User: The target is an RNA polymerase sigma factor 70 region 4 type 2 domain-containing protein from Bacteroidota.

Target sequence: MTLQNVIEERALLKEFQSGDRIAFERIFRLYNTSLIFFATRLMASFEQVDPQEIVMDVFLKLHDKRTDFTTLSSIKAFLYISVKNSCLNAIEKEKVRLRRFDTYILDFDEAEQNVLSKIIQAEVLQELYAAIELLPEPYRIVMQKIIDGKSAKEISQELDIPVSTVNTQKSRAISLLKNNLSGAGIALLLLYF

Starting nanobody, numbered sequentially: DVQLVESGGGLVQAGGSLRLSCAASGFTSTFSVMYWGRQAPGKGREWVSGIITGFGITAYASSVKGRFTISRDNAKNTLYLQMNNLKPEDTALYYCVKKEYTGGGSGGDYNTEKYWGQGTQVTVSS

Predicted complex (target, then binder):
């Protein structure tokens, strides 16, 4: 991180904490796409709640607590944990509804929800992000853009490389990451990719 | 005393346009989420488009992005959904929702109240 980026981050955070509308929109644009990608992967086959609704709700909660945050890192952690919790709550509400409607469905996979809750913890997220930061180029930038929710086509256009090259670099990056992650880190990697 | 009243639905041919309105009354909060949802016959509810009031930030479901536009007139306290290039798949009861948030303490759960309109029917014929 450059000195200019540190100065720009501090200015953004000051305006955000004050309730400035432009600062809030900038933070929304920084994380909205990646949070929707994360929520979509977490909710996979569960279609009763749109991930965008969850993410918008979480941003309104962020605004309410805006003075608690002095770093972008703490905002990012809050957003991901809040999205995770909202997604898991939506899934649990649907499982309760189905149990009341059909007893046979009540035996549905509670163990999977418990595993997801343990995998998606702040410490495991930080482990994965740190491992991505240690990747050599070109793998680091490709994986950062994927975590930000960008498609292979968007990455291809932004980096001016073929889509086939993006996919090759993704595959090689995943292989490198598997060698350097805990079991929980590998599980989170596979959730993202 | 909070009320949401939708209007502007009707029958339209495929490729046509409609503008839905949601008149809101009784709200006092500065910031909230409002959205349009829809429910087709025999289907579950589908989130269509939302706006964070006070900031003007909008979002769209992929099925409607580029065709639908959400907007709000603060003076009239009215939410709009401009629907262009309508398809038979867009046939549904359209309803607006407003979420009111009350903040909790640090680390606590937030209290959320949802208010629903009765909906307005949109039917798109081929």
């Amino acid at each position: 991180m450059t000195l200019q980026n540190v100065i720009e981050e501090r200015a953004l955070l000051k305006e955000f904490q004050s309730g400035d509308r432009i600062a809030f929109e900038r933070i929304f644009r920084l994380y909205n796409t990646s949070l929707i990608f994360f929520a979509t992967r977490l909710m996979a086959s569960f279609e009763q709640v749109d991930p965008q609704e969850i993410v918008m709700d979480v941003f309104l909660k962020l605004h309410d607590k805006r003075t608690d945050f002095t770093t972008l890192s703490s905002i990012k952690a809050f957003l991901y944990i809040s999205v995770k919790n909202s997604c898991l709550n939506a899934i649990e509400k649907e499982k309760v509804r189905l149990r009341r409607f059909d007893t046979y469905i009540l035996d549905f996979d509670e163990a999977e929800q418990n595993v997801l809750s343990k995998i998606i913890q702040a410490e495991v997220l930080q482990e994965l992000y740190a491992a991505i930061e240690l990747l050599p180029e070109p793998y680091r930038i490709v994986m950062q853009k994927i975590i930000d929710g960008k498609s292979a086509k968007e990455i291809s256009q932004e980096l001016d490389i073929p889509v086939s090259t993006v996919n090759t670099q993704k595959s090689r990056a995943i292989s490198l990451l598997k060698n350097n992650l805990s079991g929980a880190g590998i599980a989170l990697l596979l959730l993202y990719f | 005393d909070v009320q949401l009243v939708e209007s502007g639905g009707g029958l339209v041919q495929a490729g046509g346009s409609l503008r839905l309105s949601c008149a809101a009354s009784g709200f006092t909060s500065t910031f909230s989420v409002m959205y349009w949802g829809r429910q087709a016959p025999g289907k579950g509810r589908e989130w269509v488009s939302g706006i964070i009031t006070g900031f003007g930030i909008t979002a769209y479901a992929s099925s409607v992005k580029g065709r639908f536009t959400i907007s709000r007139d603060n003076a009239k306290n009215t939410l709009y959904l401009q629907m262009n290039n309508l398809k038979p798949e867009d046939t549904a009861l359209y309803y607006c929702v407003k979420k009111e948030y009350t903040g909790g303490g640090s680390g606590g759960d937030y209290n959320t109240e949802k208010y629903w309109g009765q909906g307005t029917q949109v039917t798109v014929s081929s």

Expert: All structures and binding effects here are model predictions, so experiments might show something different.

User: In the binder, Ile52 in CDR2 rests on target Met56, and Tyr110 in CDR3 on target Lys61, Asp64 and Lys65. After Ile52Val/Tyr110Leu, how well does it bind?

Expert: Probably less well than before. Val52 only grazes target Met56, while Leu110 meets Leu60 and Lys61 but loses Asp64 and Lys65. Both side chains shrink, so either could be responsible.

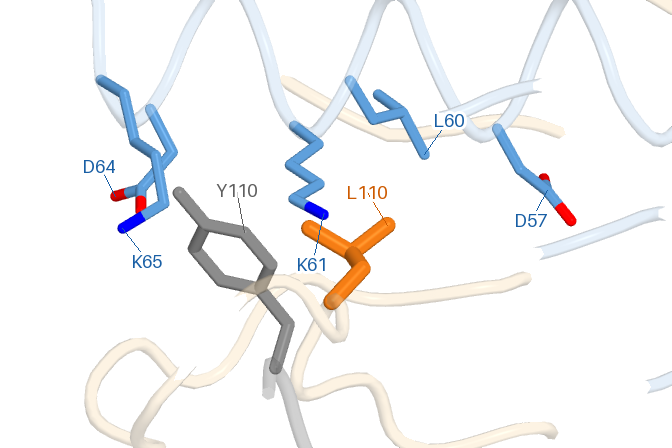
Tyr110Leu near target Leu60, Lys61, Asp64 and Lys65, with the old side chain gray, the new one orange and target residues blue. Here and below, any dashes link polar atoms that lie close in one sampled model; a bond that most other predictions lack is treated as absent in the text.

User: Binder Phe55 in CDR2 lies against target Arg21, Phe24 and His63; Gly103 in CDR3 brushes Asp64. Briefly: Phe55His/Gly103Ser and binding?

Expert: The pair is predicted to impair it. His55 adds a backbone hydrogen bond to target Arg21 but loses His63, and Ser103 makes no lasting contact. A polar group may fit poorly beside target Phe24.

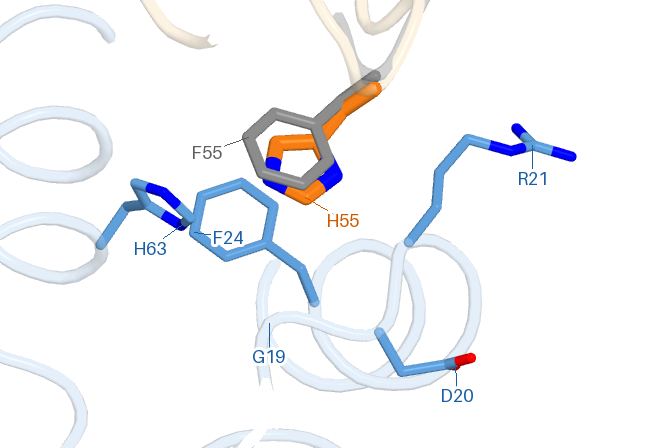
Phe55His near target Arg21, Phe24 and His63.

User: Binder Gly50 in CDR2 grazes target Met56, and Gly104 in CDR3 grazes Asp64. Does Gly50Ile/Gly104Ser make it stick better?

Expert: No, predicted binding worsens. Ser104 still just brushes target Asp64. Ile50 presses on target Gln52, Glu53 and Met56, but the binder's framework loses contacts, including Tyr60's backbone hydrogen bond to target Gln52. That suggests crowding.

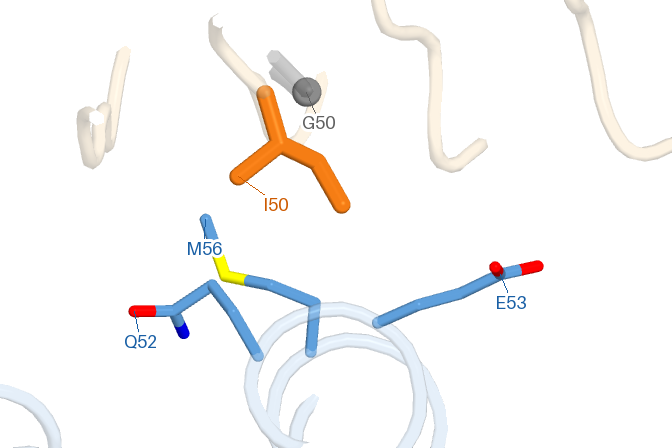
Gly50Ile near target Gln52, Glu53 and Met56.

User: Binder Phe31 in CDR1 touches target His63, as does Phe55, which also meets Arg21 and Phe24. Does binding survive Phe31Trp/Phe55Asn intact?

Expert: No, it is expected to weaken. Trp31 additionally reaches target Leu60, while Asn55, like histidine, hydrogen-bonds through the backbone to Arg21 and loses His63. Polarity at 55 is again a suspect, though neither mutant isolates it.

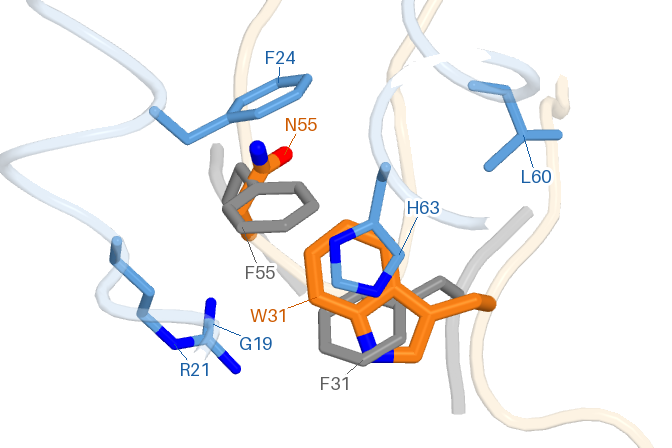
Phe31Trp/Phe55Asn near target Arg21, Phe24, Leu60 and His63.

User: In the binder's CDR3, Gly103 skims target Asp64 and Gly107 has no stable contact. True or false: Gly103Lys/Gly107Trp binds less well than the best design so far.

Expert: False; it is predicted to bind about as well. Lys103 only skims target Asp64 and Trp107 finds no partner, so the extra bulk apparently goes unused. The starting design stays.

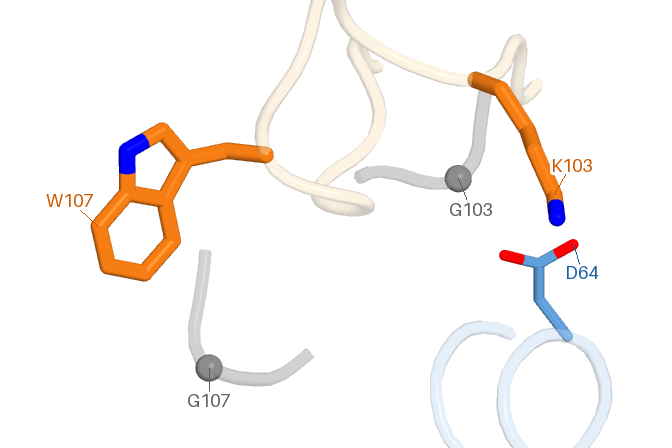
Gly103Lys/Gly107Trp near target Asp64, with the old binder overlaid on the new pose.

User: Binder Ala59 in CDR2 lightly touches target Gln52 and Met56, and Tyr110 covers Lys61, Asp64 and Lys65. Is Ala59Pro/Tyr110Asn a gain or a loss?

Expert: A loss, by prediction. Pro59 settles on target Met56, but neighboring binder Tyr60 loses its backbone hydrogen bond, and Asn110 no longer holds the target. Either could explain it.

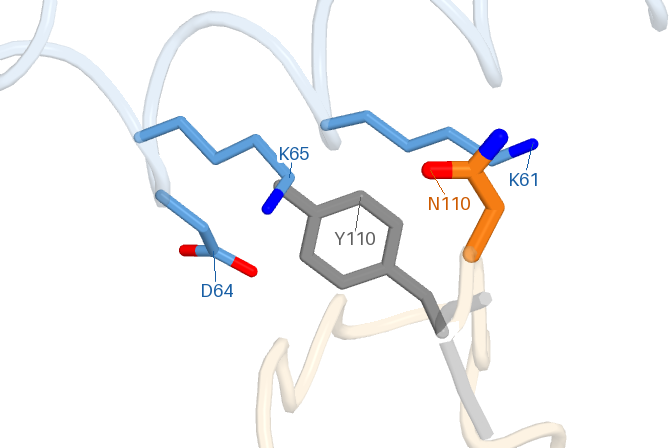
Tyr110Asn near target Lys61, Asp64 and Lys65.

User: Back to binder Phe55, against target Arg21, Phe24 and His63. After Phe55Val alone, how well does it bind?

Expert: Probably better than before, making this the best design so far. Val55 rests only on target Phe24, so added contact is not the explanation. A compact nonpolar side chain may fit more comfortably than a ring or a polar group.

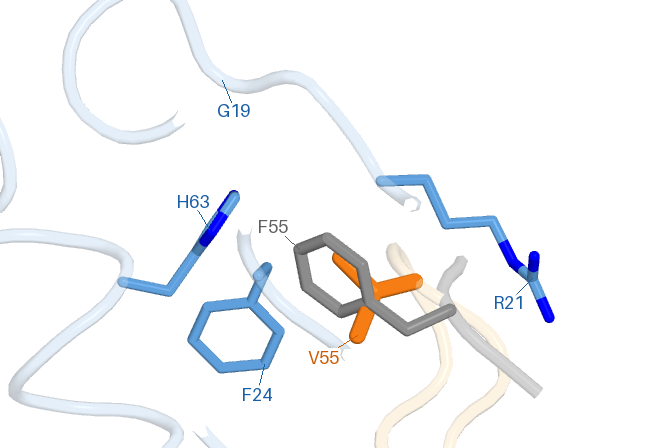
Phe55Val near target Arg21, Phe24 and His63.

User: Binder Ser32 in CDR1 brushes target Leu60, and Gly50 brushes Met56. Briefly: Ser32Glu/Gly50Glu and binding?

Expert: The predictions say it suffers. Glu32 has no steady partner. Glu50 touches target Met56 but brings negative charge close to Glu53 and Asp57, which probably repel it.

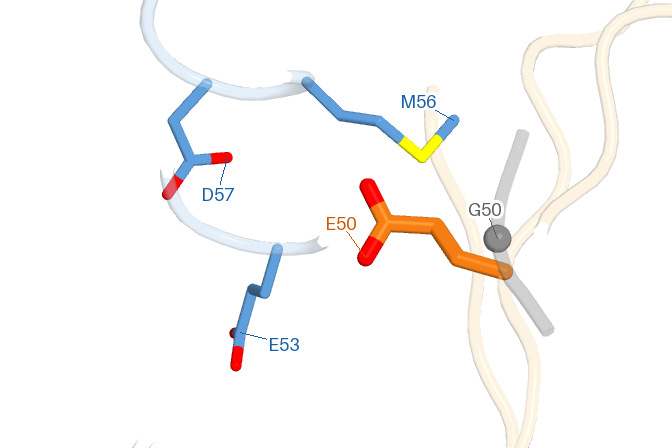
Gly50Glu near target Glu53, Met56 and Asp57.

User: Binder Gly108 in CDR3 has no lasting target contact. Does Gly108Asp make it stick better?

Expert: Yes, modelled binding improves, and the change is kept alongside Val55. Asp108 only grazes target Lys61 and Asn89, which explains little, though the lysine's positive charge may favor an acid nearby.

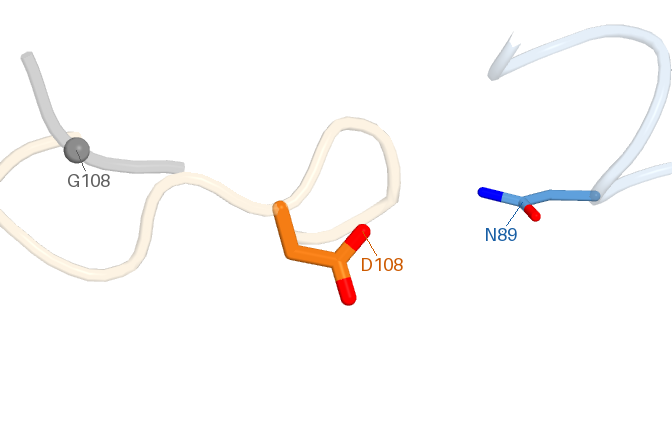
Gly108Asp near target Asn89, with the old binder overlaid on the new pose.

User: Binder Ile57 in CDR2 sits on target Phe24, Glu25 and Phe28. Does binding survive Ile57Val intact?

Expert: No, it weakens in the prediction. Val57 keeps target Glu25 and Phe28 but falls short of Phe24. With the loop as it stands, isoleucine's extra carbon seems useful.

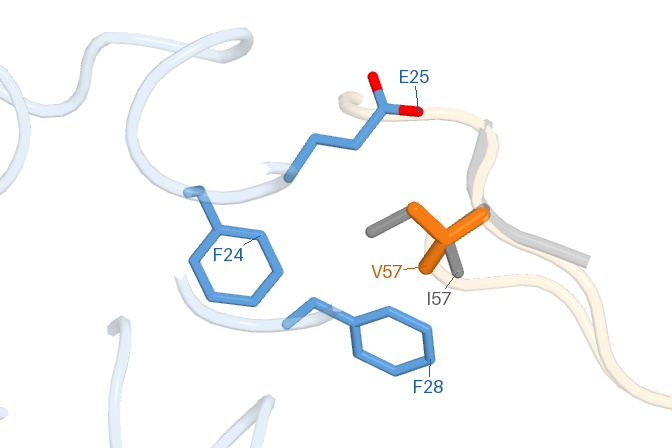
Ile57Val near target Phe24, Glu25 and Phe28.

User: Binder Phe31 now lies on target Phe24, Leu60 and His63, while Thr53 in CDR2 has no stable contact. True or false: Phe31Arg/Thr53Val binds less well than the best design so far.

Expert: False; it is predicted to bind better, and both changes carry forward. Arg31 forms a salt bridge with target Asp64, while Val53 has no partner. The pose shifts, bringing binder Ile52, Val55 and Ala59 onto target Leu60, His63 and Met56 respectively, while some other contacts break. The charge pair plausibly helps, but the changes are not separated.

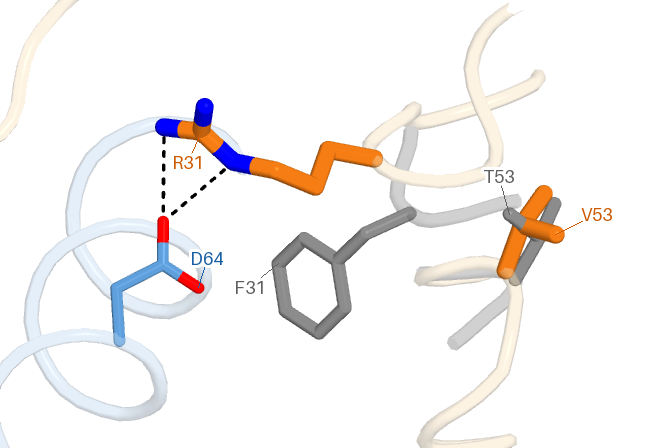
Phe31Arg/Thr53Val near target Asp64, with the old binder overlaid on the new pose.

User: Binder Gly50 still just grazes target Met56. Is Gly50Ser a gain or a loss?

Expert: A predicted loss. Ser50 leans on target Met56, but binder Tyr101 loses a hydrogen bond to target Asp57, and binder Lys114 its salt bridge to target Glu53. Together with the isoleucine and glutamate mutants, this suggests little room for a side chain.

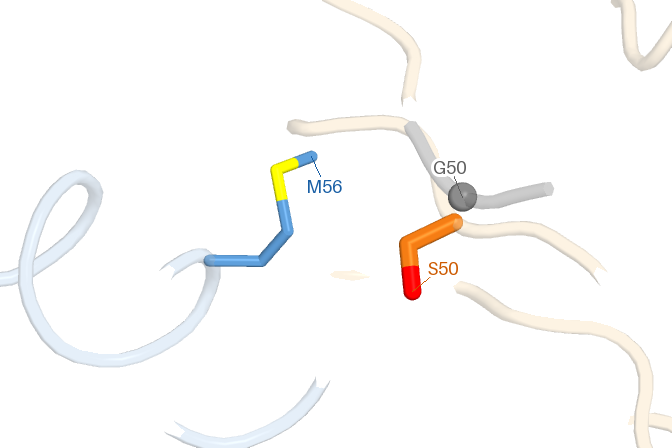
Gly50Ser beside target Met56.

User: Binder Tyr35 in CDR1 rests against target Glu53, and Gly105 in CDR3 skims Lys65. After Tyr35Arg/Gly105Lys, how well does it bind?

Expert: Probably less well than before. Arg35 forms a salt bridge with target Glu53, and Lys105 hydrogen-bonds to the backbone of Asp64, so the contacts don't explain the decline. Arginine may be redundant beside the binder lysines already serving Glu53.

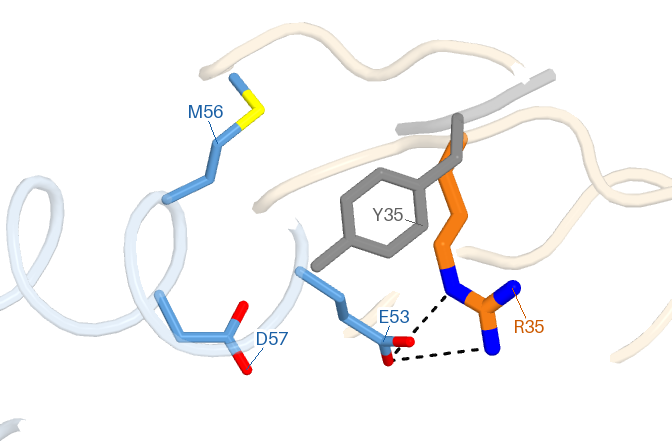
Tyr35Arg near target Glu53, Met56 and Asp57.

User: Binder Gly56 in CDR2 brushes target Arg21, and Ile57 covers Phe24, Glu25 and Phe28. Briefly: Gly56Asn/Ile57Leu and binding?

Expert: Little predicted effect, and neither change is kept. Asn56 makes no steady contact, while Leu57 covers the same patch, as seems reasonable for an equally large hydrophobic side chain.

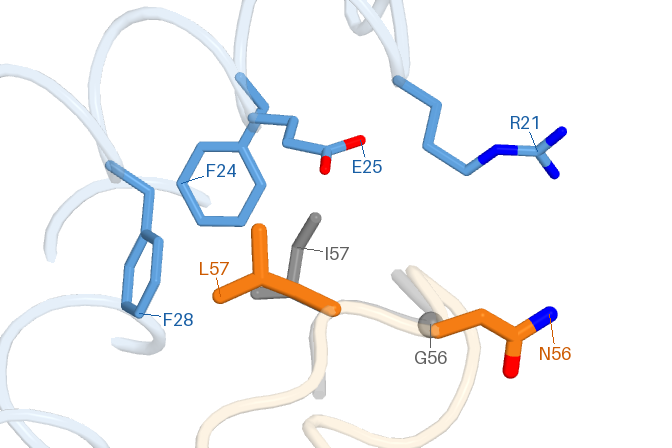
Gly56Asn/Ile57Leu near target Arg21, Phe24, Glu25 and Phe28.

User: Binder Gly54 in CDR2 has no stable contact, and Ile57 remains on target Phe24, Glu25 and Phe28. Does Gly54Pro/Ile57Val make it stick better?

Expert: Yes, computed binding improves, giving a new best design so far. Pro54 nestles against target Leu60 and His63, Val57 now keeps Phe24 along with Glu25 and Phe28, and binder Ile52 reaches target Phe28. Valine alone fared worse earlier, so proline's packing and stiffness may help, although the pose has also shifted since then.

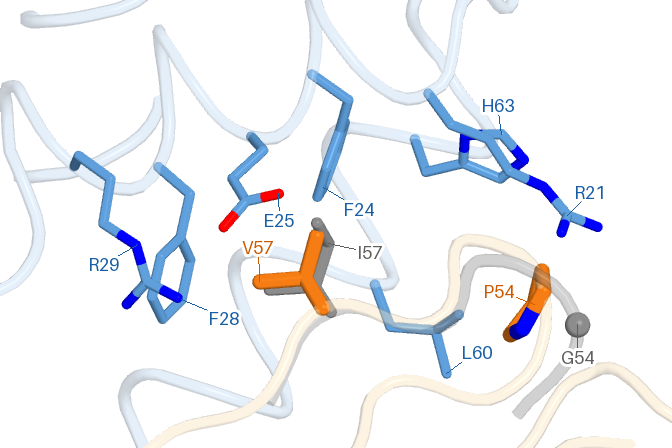
Gly54Pro/Ile57Val near target Phe24, Phe28, Leu60 and His63.

User: Binder Val33 in CDR1 touches target Met56 and Leu60; Val57 touches Phe24, Glu25 and Phe28. Does binding survive Val33Ile/Val57Pro intact?

Expert: No, it is predicted to weaken. Ile33 trades target Leu60 for Asp57, Pro57 loses target Glu25, and binder Pro54 also leaves Leu60. Either change might disturb the hydrophobic fit.

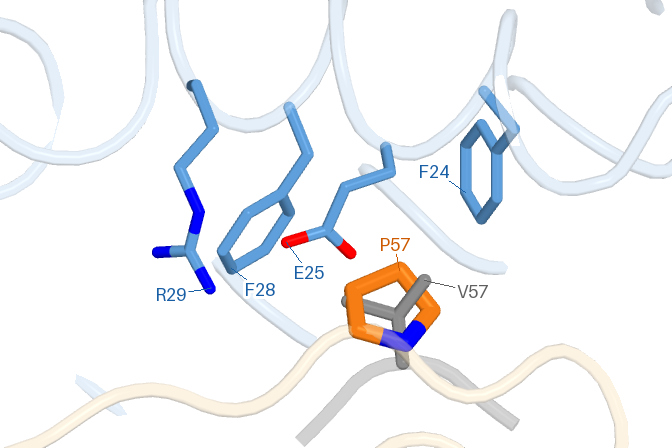
Val57Pro near target Phe24, Glu25 and Phe28.

User: Again take binder Val57, on target Phe24, Glu25 and Phe28. True or false: Val57Arg binds less well than the best design so far.

Expert: True, according to the prediction. Arg57 gains a salt bridge to target Glu25, but loses Phe24 and approaches the positive Arg29. Binder Thr58 also loses its backbone hydrogen bond to that arginine. Repulsion and poorer packing probably outweigh the new pairing.

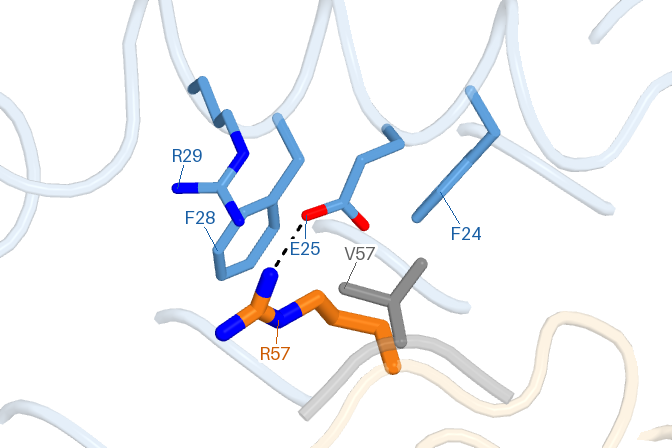
Val57Arg near target Phe24, Glu25, Phe28 and Arg29.

User: Which design comes out best overall, and what does this target want?

Expert: The best carries Phe31Arg/Thr53Val/Gly54Pro/Phe55Val/Ile57Val/Gly108Asp. It is predicted to bind far better than the start, with a confidently modelled interface.

Final sequence: DVQLVESGGGLVQAGGSLRLSCAASGFTSTRSVMYWGRQAPGKGREWVSGIIVPVGVTAYASSVKGRFTISRDNAKNTLYLQMNNLKPEDTALYYCVKKEYTGGGSGDDYNTEKYWGQGTQVTVSS

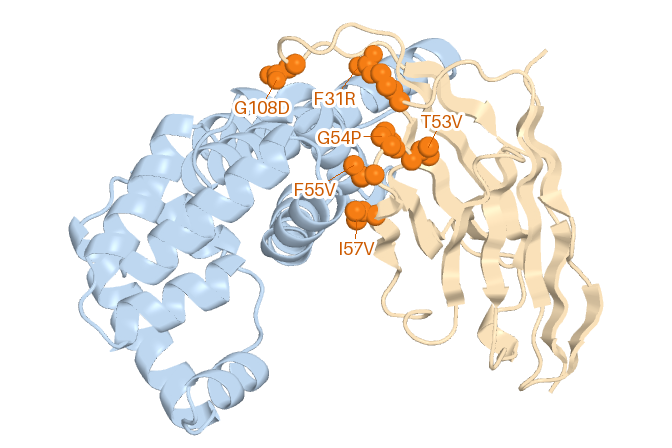
The final complex, with the target pale blue, the binder pale orange and changed side chains as orange spheres.

The predictions favor compact nonpolar side chains over the target's Phe24, Phe28, Met56, Leu60 and His63, supplied by binder Val33, Ile52, Pro54, Val55 and Val57. Fit depends on context: valine at 57 features in a gain only alongside Pro54, in the shifted pose.

They also favor well-placed opposite charges. Binder Arg31 pairs with target Asp64, binder Lys99 with target Glu53 and Asp57, and binder Lys114 with target Glu53, while binder Asp108 lies by target Lys61. The binder's Tyr35, Trp47, Tyr101 and Tyr110 provide aromatic packing on target Glu53, Gln52, Leu60 and Lys61 respectively.

In the binder, they argue against adding a side chain at 50 or arginine at 57, and, less firmly because those changes came in pairs, against polar residues at 55 or shrinking Tyr110. An extra salt bridge or hydrogen bond is not enough when the surrounding fit suffers.